# Designing a minibinder against putidaredoxin

Putidaredoxin is a small bacterial iron-sulfur protein that carries electrons to cytochrome P450cam.

Target sequence: MSQEIILHYKSADGTIRTVDARVGDSVMDTAVQNDVDEVVAECGGSLICATCHVYLDESTAALFAEPDDMELEMLEGVAAERRENSRLSCQLIIKPELAGHTIETPERQ

Starting binder sequence: SRKEFFREYAPKNLSDREAEEIADAAYFRVLRLDSPKKARRIAEIGAYFVGFQHPDKVRELRDRFKRSGHRFGDVAVEAIDEVLADLAQ

Modelled complex:
Amino acid sequence: MSQEIILHYKSADGTIRTVDARVGDSVMDTAVQNDVDEVVAECGGSLICATCHVYLDESTAALFAEPDDMELEMLEGVAAERRENSRLSCQLIIKPELAGHTIETPERQ
Amino acid sequence: SRKEFFREYAPKNLSDREAEEIADAAYFRVLRLDSPKKARRIAEIGAYFVGFQHPDKVRELRDRFKRSGHRFGDVAVEAIDEVLADLAQ
């Protein structure tokens, strides 16, 4: 049985998109499926394009494991500012605890 | 080593088409970046991901950057040449 949760995407200008997210999908796939244009998966999730960059606030980041060494390498190539709370959203799998949380998208990919 | 690090993470069992898709993604990503450091990193990653199984496609990617005229083409070529040298050892 697929569980769905509410997830918010906040763009750099403060605009918020609210979507239904399926538990088990990635944050990236959810954004693409709901036309959140600030997340661009042009390379089909190969990681090399690094166009799925997002920022997580502290409470949201706590829901996920720290990025592994490969994600850290890929984050060196994101177009926008790399911050300590940067993640690649293809690595973030929707879980029930993410309900109601907000994912911040960068000004560009 | 960088070679051993990328060997652990690089995709396995890449078809020609899959290798071309990764090389294309790396190429077009570099063209959109605003920093030579970022461009160098993406070119390096792409070259390792493809080069364990398809070194011919890495050489094609290098040639593509040489033809590009892009401000980061030279930095990408340098990164790719270093990867090719590392893979040959």
């Amino acid at each position: 049985m697929s569980q769905e949760i509410i997830l918010h995407y906040k763009s750099a200008d403060g605009t918020i998109r609210t979507v239904d997210a399926r538990v088990g999908d990635s944050v990236m796939d959810t954004a693409v499926q709901n036309d959140v244009d600030e997340v661009v998966a042009e390379c089909g999730g190969s990681l090399i394009c690094a166009t799925c960059h997002v920022y997580l606030d502290e409470s949201t980041a706590a829901l996920f494991a720290e990025p592994d060494d490969m994600e850290l390498e890929m984050l060196e190539g994101v177009a926008a500012e790399r911050r300590e709370n940067s993640r690649l959203s293809c690595q973030l799998i929707i879980k029930p605890e993410l309900a109601g949380h907000t994912i911040e998208t960068p000004e560009r990919q | 080593s960088r070679k051993e690090f990328f060997r652990e993470y690089a995709p396995k069992n890449l078809s020609d088409r899959e290798a071309e898709e990764i090389a294309d993604a790396a190429y077009f990503r570099v063209l959109r970046l605003d920093s030579p450091k970022k461009a160098r990193r993406i070119a390096e990653i792409g070259a390792y991901f493809v080069g364990f199984q398809h070194p011919d496609k890495v050489r094609e990617l290098r040639d593509r950057f040489k033809r590009s005229g892009h401000r980061f083409g030279d930095v990408a070529v340098e990164a790719i040449d270093e990867v090719l040298a590392d893979l040959a050892q």

The site on the target comprised a cysteine-containing loop from V40 to T51, a helical stretch from D69 to G77 mixing methionines with acidic residues, the following V78 to A80 loop, and the terminal R108 and Q109. The binder was a helical protein of 89 residues, and each design was made from the current lead, the best design up to that point. All structures and binding effects described here were computed, not measured.

## The acidic helix and its surroundings

The first design combined F5P, I22F and R41H. Binder F5 had rested against target D69, M70 and E73, I22 had grazed target I48, and R41 had paired with target E73 while touching E76. The set was predicted to impair binding. No reliable complex emerged, although proline may have disturbed the first helix.

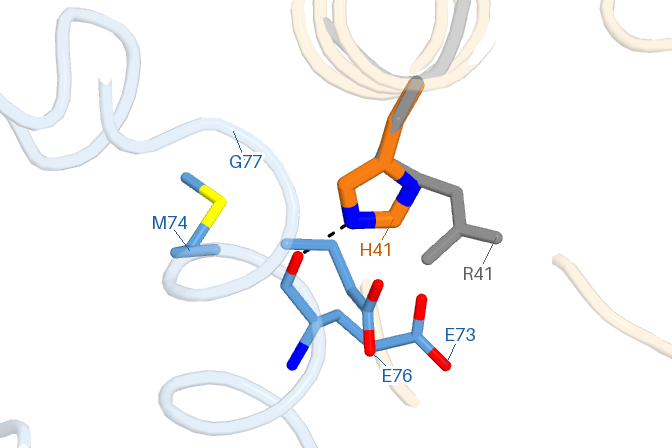
R41H beside target E73, M74, E76 and G77, with the old side chain gray, the new one orange and target residues blue. Dashes in these pictures mark polar contacts in a single prediction; the text counts only contacts that most of the models share.

Next came R2N, F5I, D34K and F49V. Binder R2 and D34 had formed salt bridges with target E73 and R108, respectively, and both phenylalanines had touched target M70. This was a poorer predicted binder, with an uncertain placement. Losing the charge pairs and shrinking the hydrophobic side chains could both have contributed.

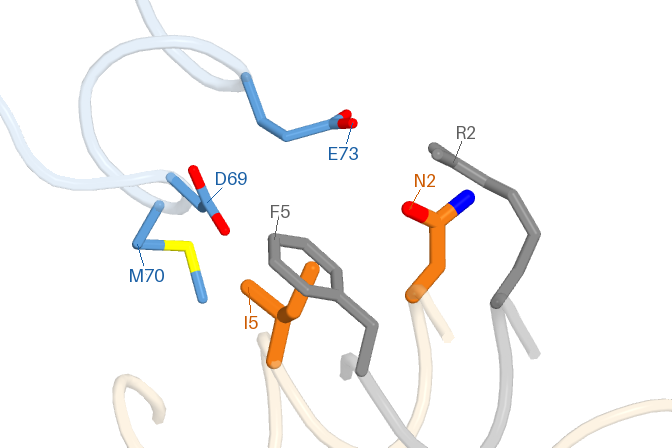
F5I and R2N near target D69, M70 and E73.

Y9E, K37V and R41W changed a tyrosine lying on target M70, a lysine with no steady partner, and the arginine paired with target E73. Together they were expected to hurt. The binding geometry was unresolved, but glutamate would plausibly cover a methionine less well than an aromatic ring.

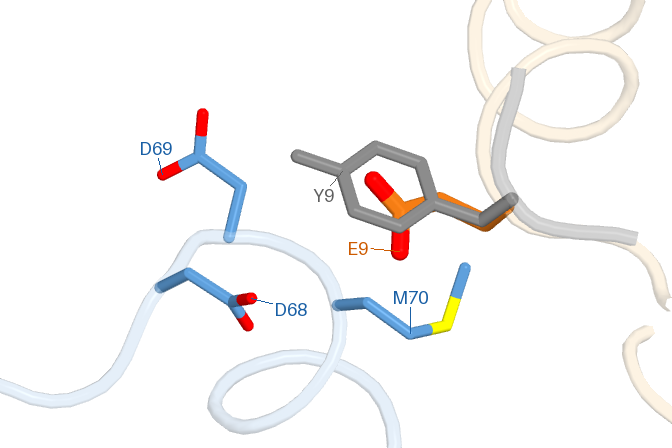
Y9E, overlaid on the earlier pose, near target D68, D69 and M70.

## The cysteine loop and the target's tail

A25E lengthened a residue in the binder's second helix that had only brushed target C43 and I48. It was predicted to be tolerated, and the starting design remained the lead. Glutamate packed against both residues, perhaps gaining about as much from contact as it paid for shielding its charge from water.

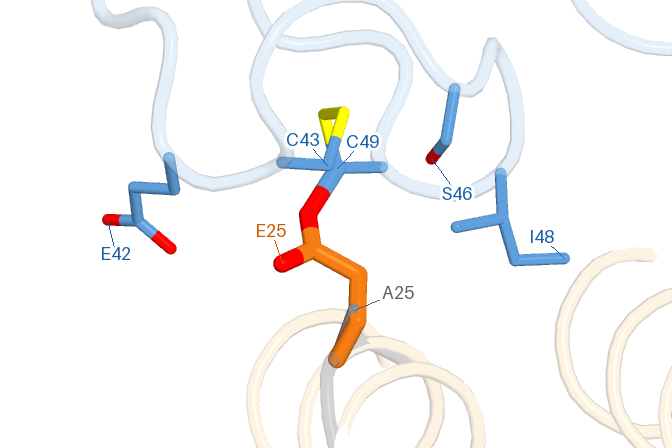
A25E beside target E42, C43 and I48.

Another design joined E20L, A25Y, R41H and V75A. Binder E20 and V75 had lacked steady contacts, A25 had skimmed the cysteine loop, and R41 had paired with target E73. The combination was predicted to improve binding, and all four edits entered the current lead.

Binder Y25 lay against target E42, I48, C49 and T51 and hydrogen bonded to the C49 backbone, while binder H41 hydrogen bonded to target E73. Filling space beside the loop probably helped, though no edit was tested separately.

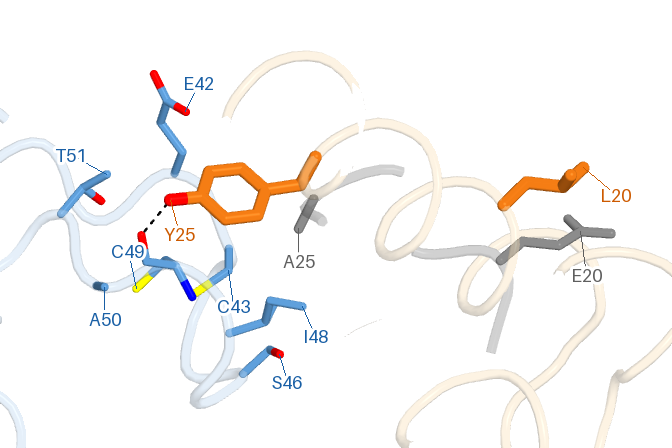
A25Y and E20L with target E42, I48, C49 and T51.

D34E extended the binder's acidic partner for target R108 by one carbon. Predicted binding was essentially unchanged, and the edit was not kept. Glutamate preserved the salt bridge and added packing, suggesting that either acid could serve.

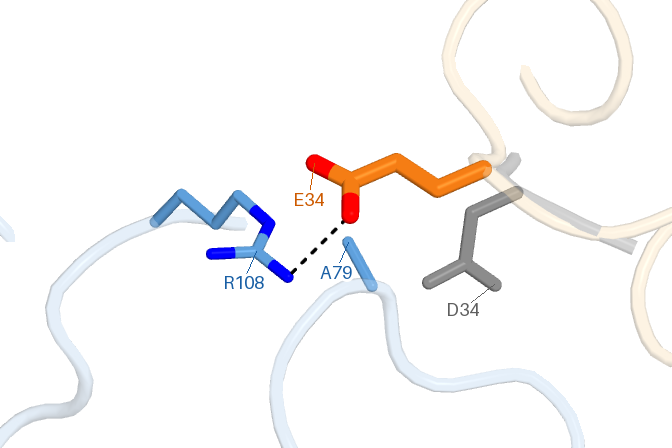
D34E near target A79 and R108.

Y25T, R29K and I45D were then combined. Binder Y25 had covered the cysteine loop, R29 had hydrogen bonded to the backbone of target A50 and G77, and I45 had touched target I48 and M74. The result was expected to be a much weaker binder and could not be placed reliably. Likely costs included the missing ring and a charge in a hydrophobic patch.

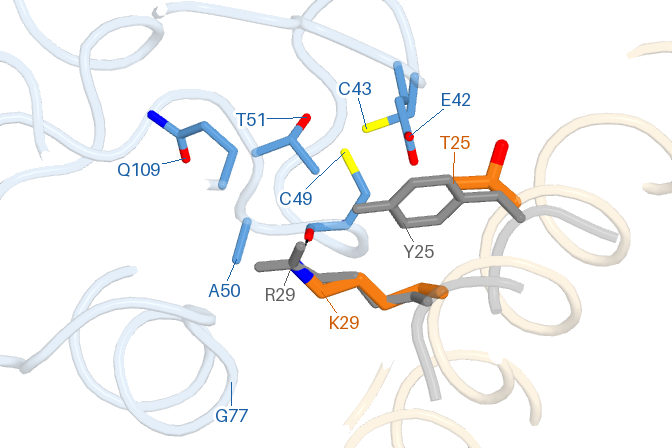
R29K and Y25T near target C49, A50, T51 and G77.

F5R, Y25S and G46V replaced the binder rings facing target M70 and the cysteine loop, along with a glycine just reaching target I48. They were predicted to be damaging. With no dependable structure, lost aromatic packing and crowding by valine remained only possible explanations.

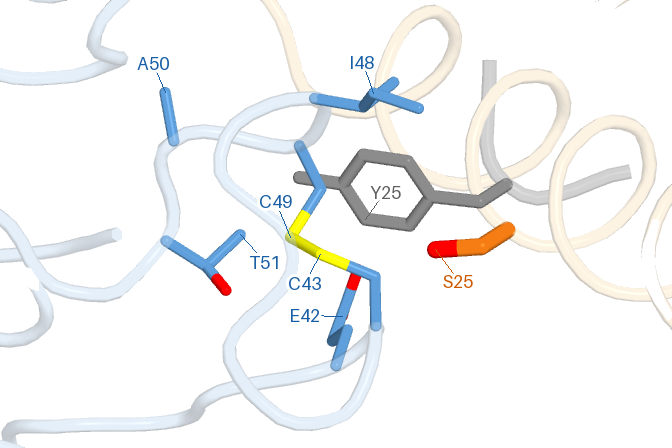
Y25S beside target E42, I48 and C49.

The next edits were F5T, R29Y, L33M and K38M. Binder F5 had met the acidic helix, L33 had touched target A79, and R29 and K38 had hydrogen bonded to the target backbone, the latter at V78. Binding was predicted to be greatly impaired. No trustworthy pose showed which substitution mattered, although methionine lacks lysine's hydrogen-bonding amino group.

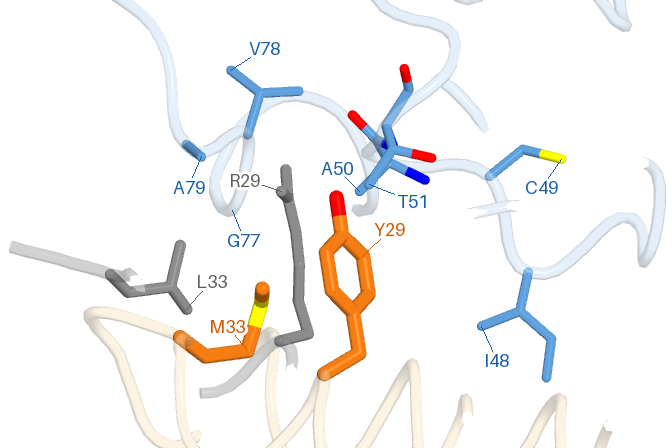
R29Y and L33M near target A50, T51, V78 and A79.

R29Y was also tried with D34L and I42A, altering binder residues that had contacted target A50, R108 and G77, respectively. This design was expected to bind more weakly. Its arrangement was uncertain, but losing the salt bridge or the bulk over target G77 may have mattered.

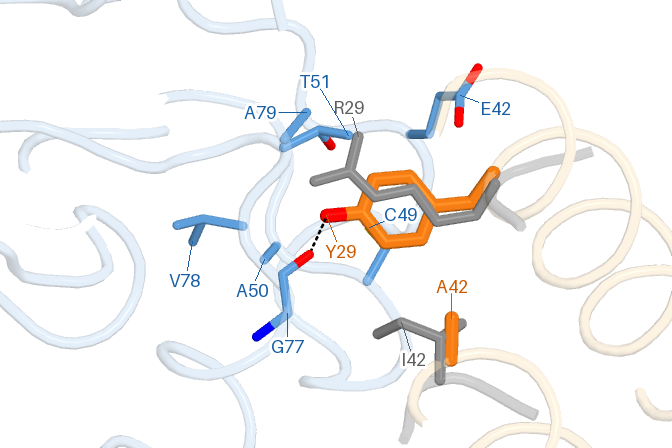
R29Y and I42A near target A50, T51 and G77.

R29S alone shortened the arginine that had touched target T51 and bonded to the backbone of A50 and G77. It was predicted to be advantageous and was carried forward. Serine made no steady contact, but binder K38 regained a hydrogen bond to the backbone of target A79, and I45 regained packing on target E73, while Y25 lost target T51. The long, charged arginine may have cost more to accommodate than its hydrogen bonds repaid.

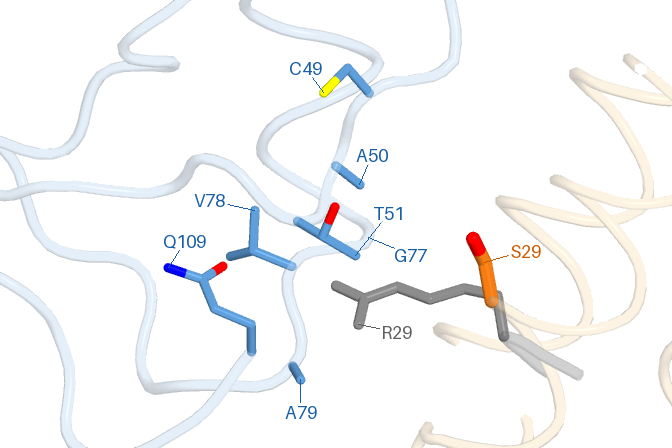
R29S near target A50, T51, G77 and A79.

R2M, F5L, P11L and Y25W followed. Binder R2 and F5 had engaged the acidic helix, P11 had no regular partner, and Y25 now lay against target C43. The design was a poorer predicted binder. Binder L5 retained the old contacts and W25 reached target C49 and M74, but M2 scarcely met target E73 and I45 left target M70. The lost salt bridge or a shift around the larger ring could have been responsible.

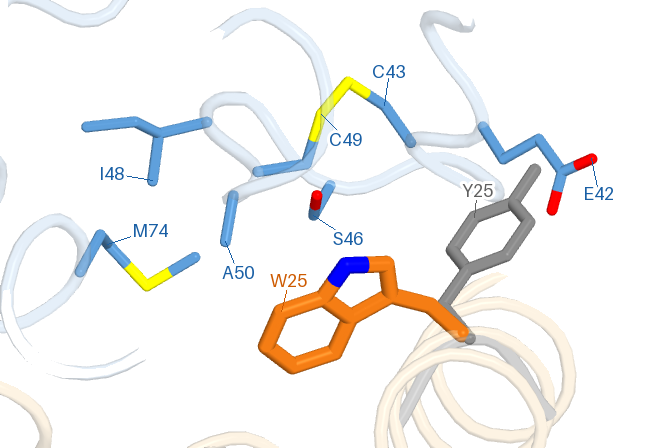
Y25W beside target C43, C49 and M74.

D34E was tested again on the current lead, where the aspartate still paired with target R108. It was expected neither to help nor to hurt, and was set aside. Glutamate again added packing to the salt bridge, while binder I45 lost contact with target E73.

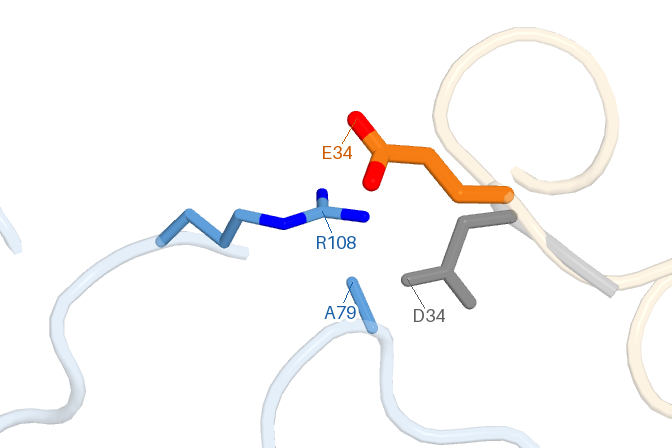
D34E beside target A79 and R108.

R2Q, Y25F, D34I and I45V came together next. Binder R2 and D34 had formed charge pairs with target E73 and R108, Y25 had touched target C43, and I45 had covered target M70, E73 and M74. The set was predicted to be highly damaging. No reliable complex was obtained, so the removal of both salt bridges was only a likely cause, inseparable from the missing hydroxyl and the smaller valine.

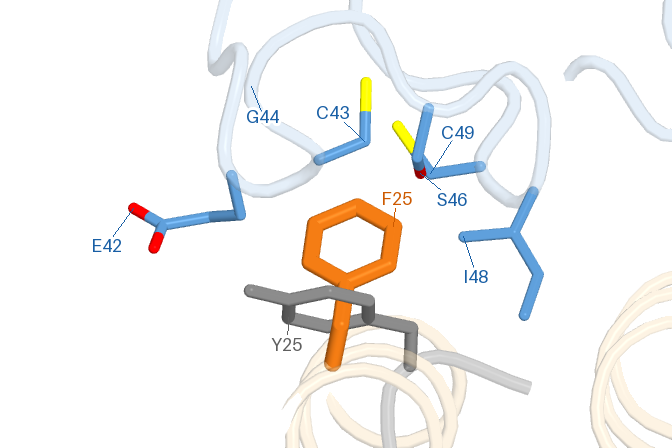
Y25F beside target E42, C43, I48 and C49.

D34E then appeared with D16P and S29L. Binder D34 had paired with target R108, whereas D16 and S29 had made no lasting contact. This design was expected to be a much stronger binder and became the current lead.

Binder L29 packed on target A50, and Y25 gained target G44, L47 and a hydrogen bond to the E42 backbone. Binder E34 held target R108, although binder R32 lost a salt bridge with target E42. Since D34E alone had been neutral, the gain probably involved leucine's hydrophobic fit, proline stiffening the start of the second helix, or both.

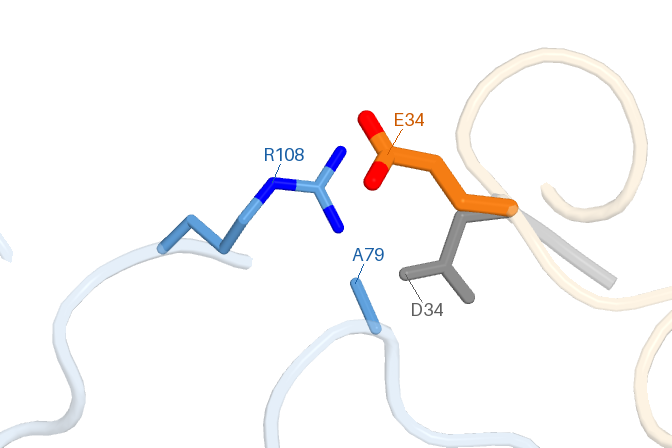
D34E with target A79 and R108.

## The binder's second helix and its neighbors

Y25A, R32K and E34D formed the next design. Binder Y25 had spread across the cysteine loop, hydrogen bonding to the backbone of target E42 and A50. Binder R32 had hydrogen bonded to target R108 and Q109, and E34 had paired with target R108. This was a far poorer predicted binder.

Binder A25 only grazed target C43 and I48, and K32 hardly reached target T51 and Q109, though D34 kept the salt bridge. Binder F28 and I45 also lost their packing on target E42 and E73, respectively. Because the two acids had seemed interchangeable, the loss probably came from removing the tyrosine, the arginine or both.

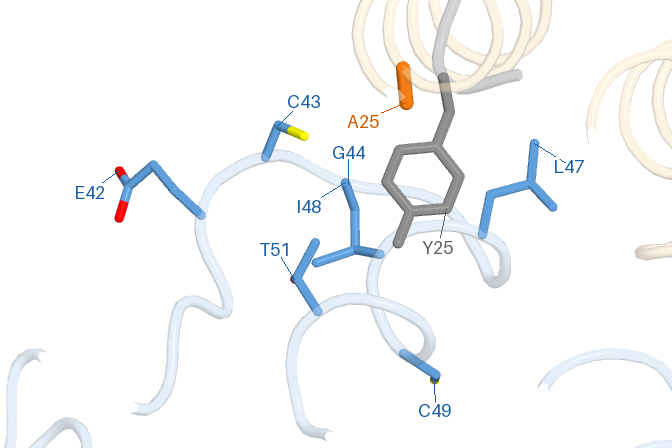
Y25A beside target E42, C43, G44, L47 and I48.

Y25L, R32A and F49S altered the same tyrosine and arginine, plus a phenylalanine resting on target L47 and M70. They were predicted to impair binding severely. The placement was uncertain, but the likely costs were two aromatic surfaces and the side-chain hydrogen bonds to the target's loop and tail.

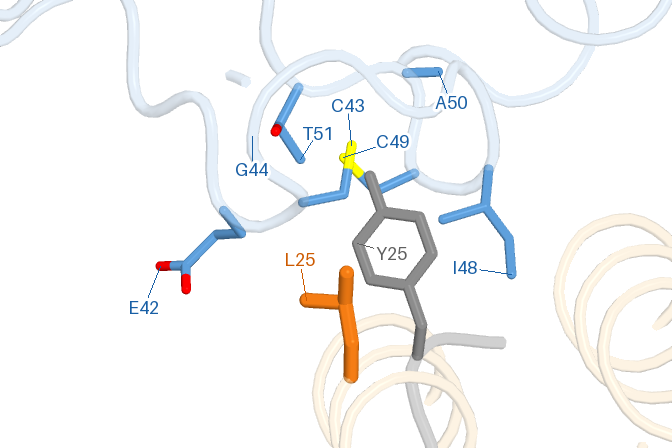
Y25L near target E42, C43, G44 and A50.

Another design combined I22Y, Y25W, I42D and I45Y. Binder I22 had touched target L47, Y25 had covered the cysteine loop, and I42 and I45 had lain along the acidic helix. The edits were expected to hurt greatly. No dependable geometry emerged, although three larger side chains may have crowded the interface, and aspartate may have been repelled by the target's acids.

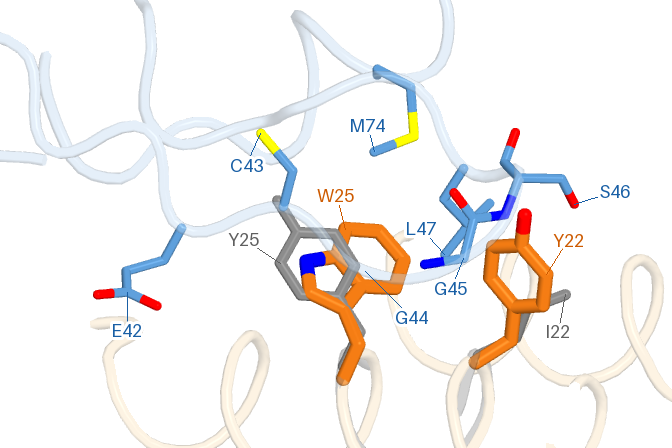
Y25W and I22Y, overlaid on the earlier pose, near target E42, C43, G44 and L47.

R2N, E21D, Y25V and K38N were also combined. Binder R2 had paired with target E73, E21 had brushed target G45, Y25 had held the cysteine loop, and K38 had bonded to the backbone of target V78, A79 and A80. The design was expected to be a far weaker binder. Its pose was unresolved, but the shorter side chains plausibly fell short of their former partners.

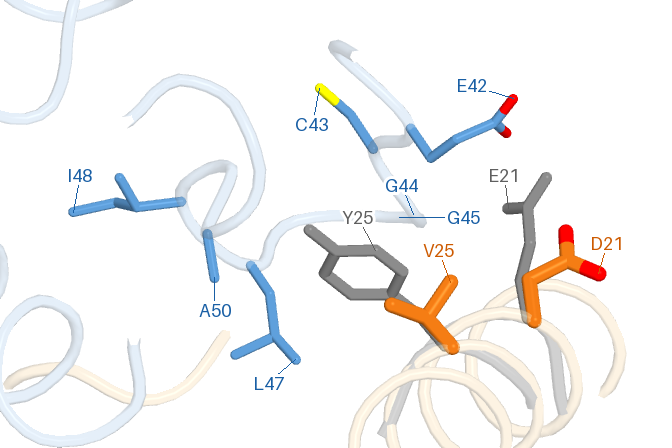
Y25V and E21D, overlaid on the earlier pose, near target E42, G45, L47 and A50.

## The whole interface

The best design was the one that added D16P, S29L and D34E. It differed from the start by D16P, E20L, A25Y, R29L, D34E, R41H and V75A, and was a far better predicted binder, with a confidently modelled interface.

Final binder sequence: SRKEFFREYAPKNLSPREALEIADYAYFLVLRLESPKKARHIAEIGAYFVGFQHPDKVRELRDRFKRSGHRFGDAAVEAIDEVLADLAQ

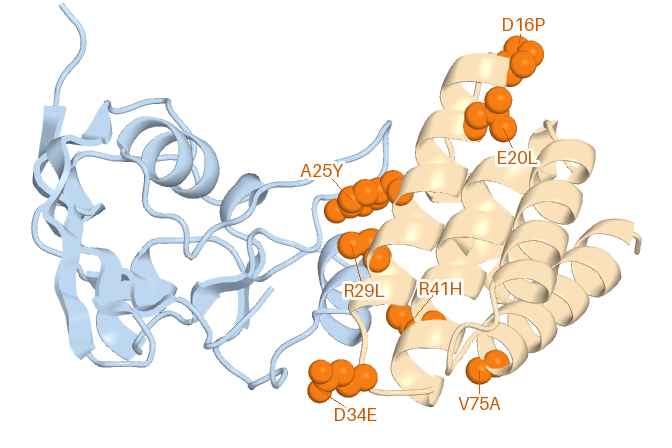
The final complex, with the target pale blue, the binder pale orange and the side chains that differ from the start as orange spheres.

At the target's cysteine loop, the predictions favored a tyrosine at binder position 25, offering both a ring for packing and a hydroxyl for hydrogen bonds. Every design that replaced it fared worse, though each carried other edits too. At binder position 29, serine was preferred to arginine, and the best design placed leucine against target A50.

Along the acidic helix, the favored binder covered target M70, M74 and G77 with the hydrophobic side chains of F5, F6, Y9, I42, I45 and F49, and met target E73 with R2 and H41. Binder K38 and R32 supplied hydrogen bonds to the target backbone, and either acid at binder position 34 paired with target R108. The predictions disfavored combinations that put charges into the hydrophobic patch, shrank its side chains, enlarged several interface residues at once, or removed the salt bridges from binder positions 2 and 34.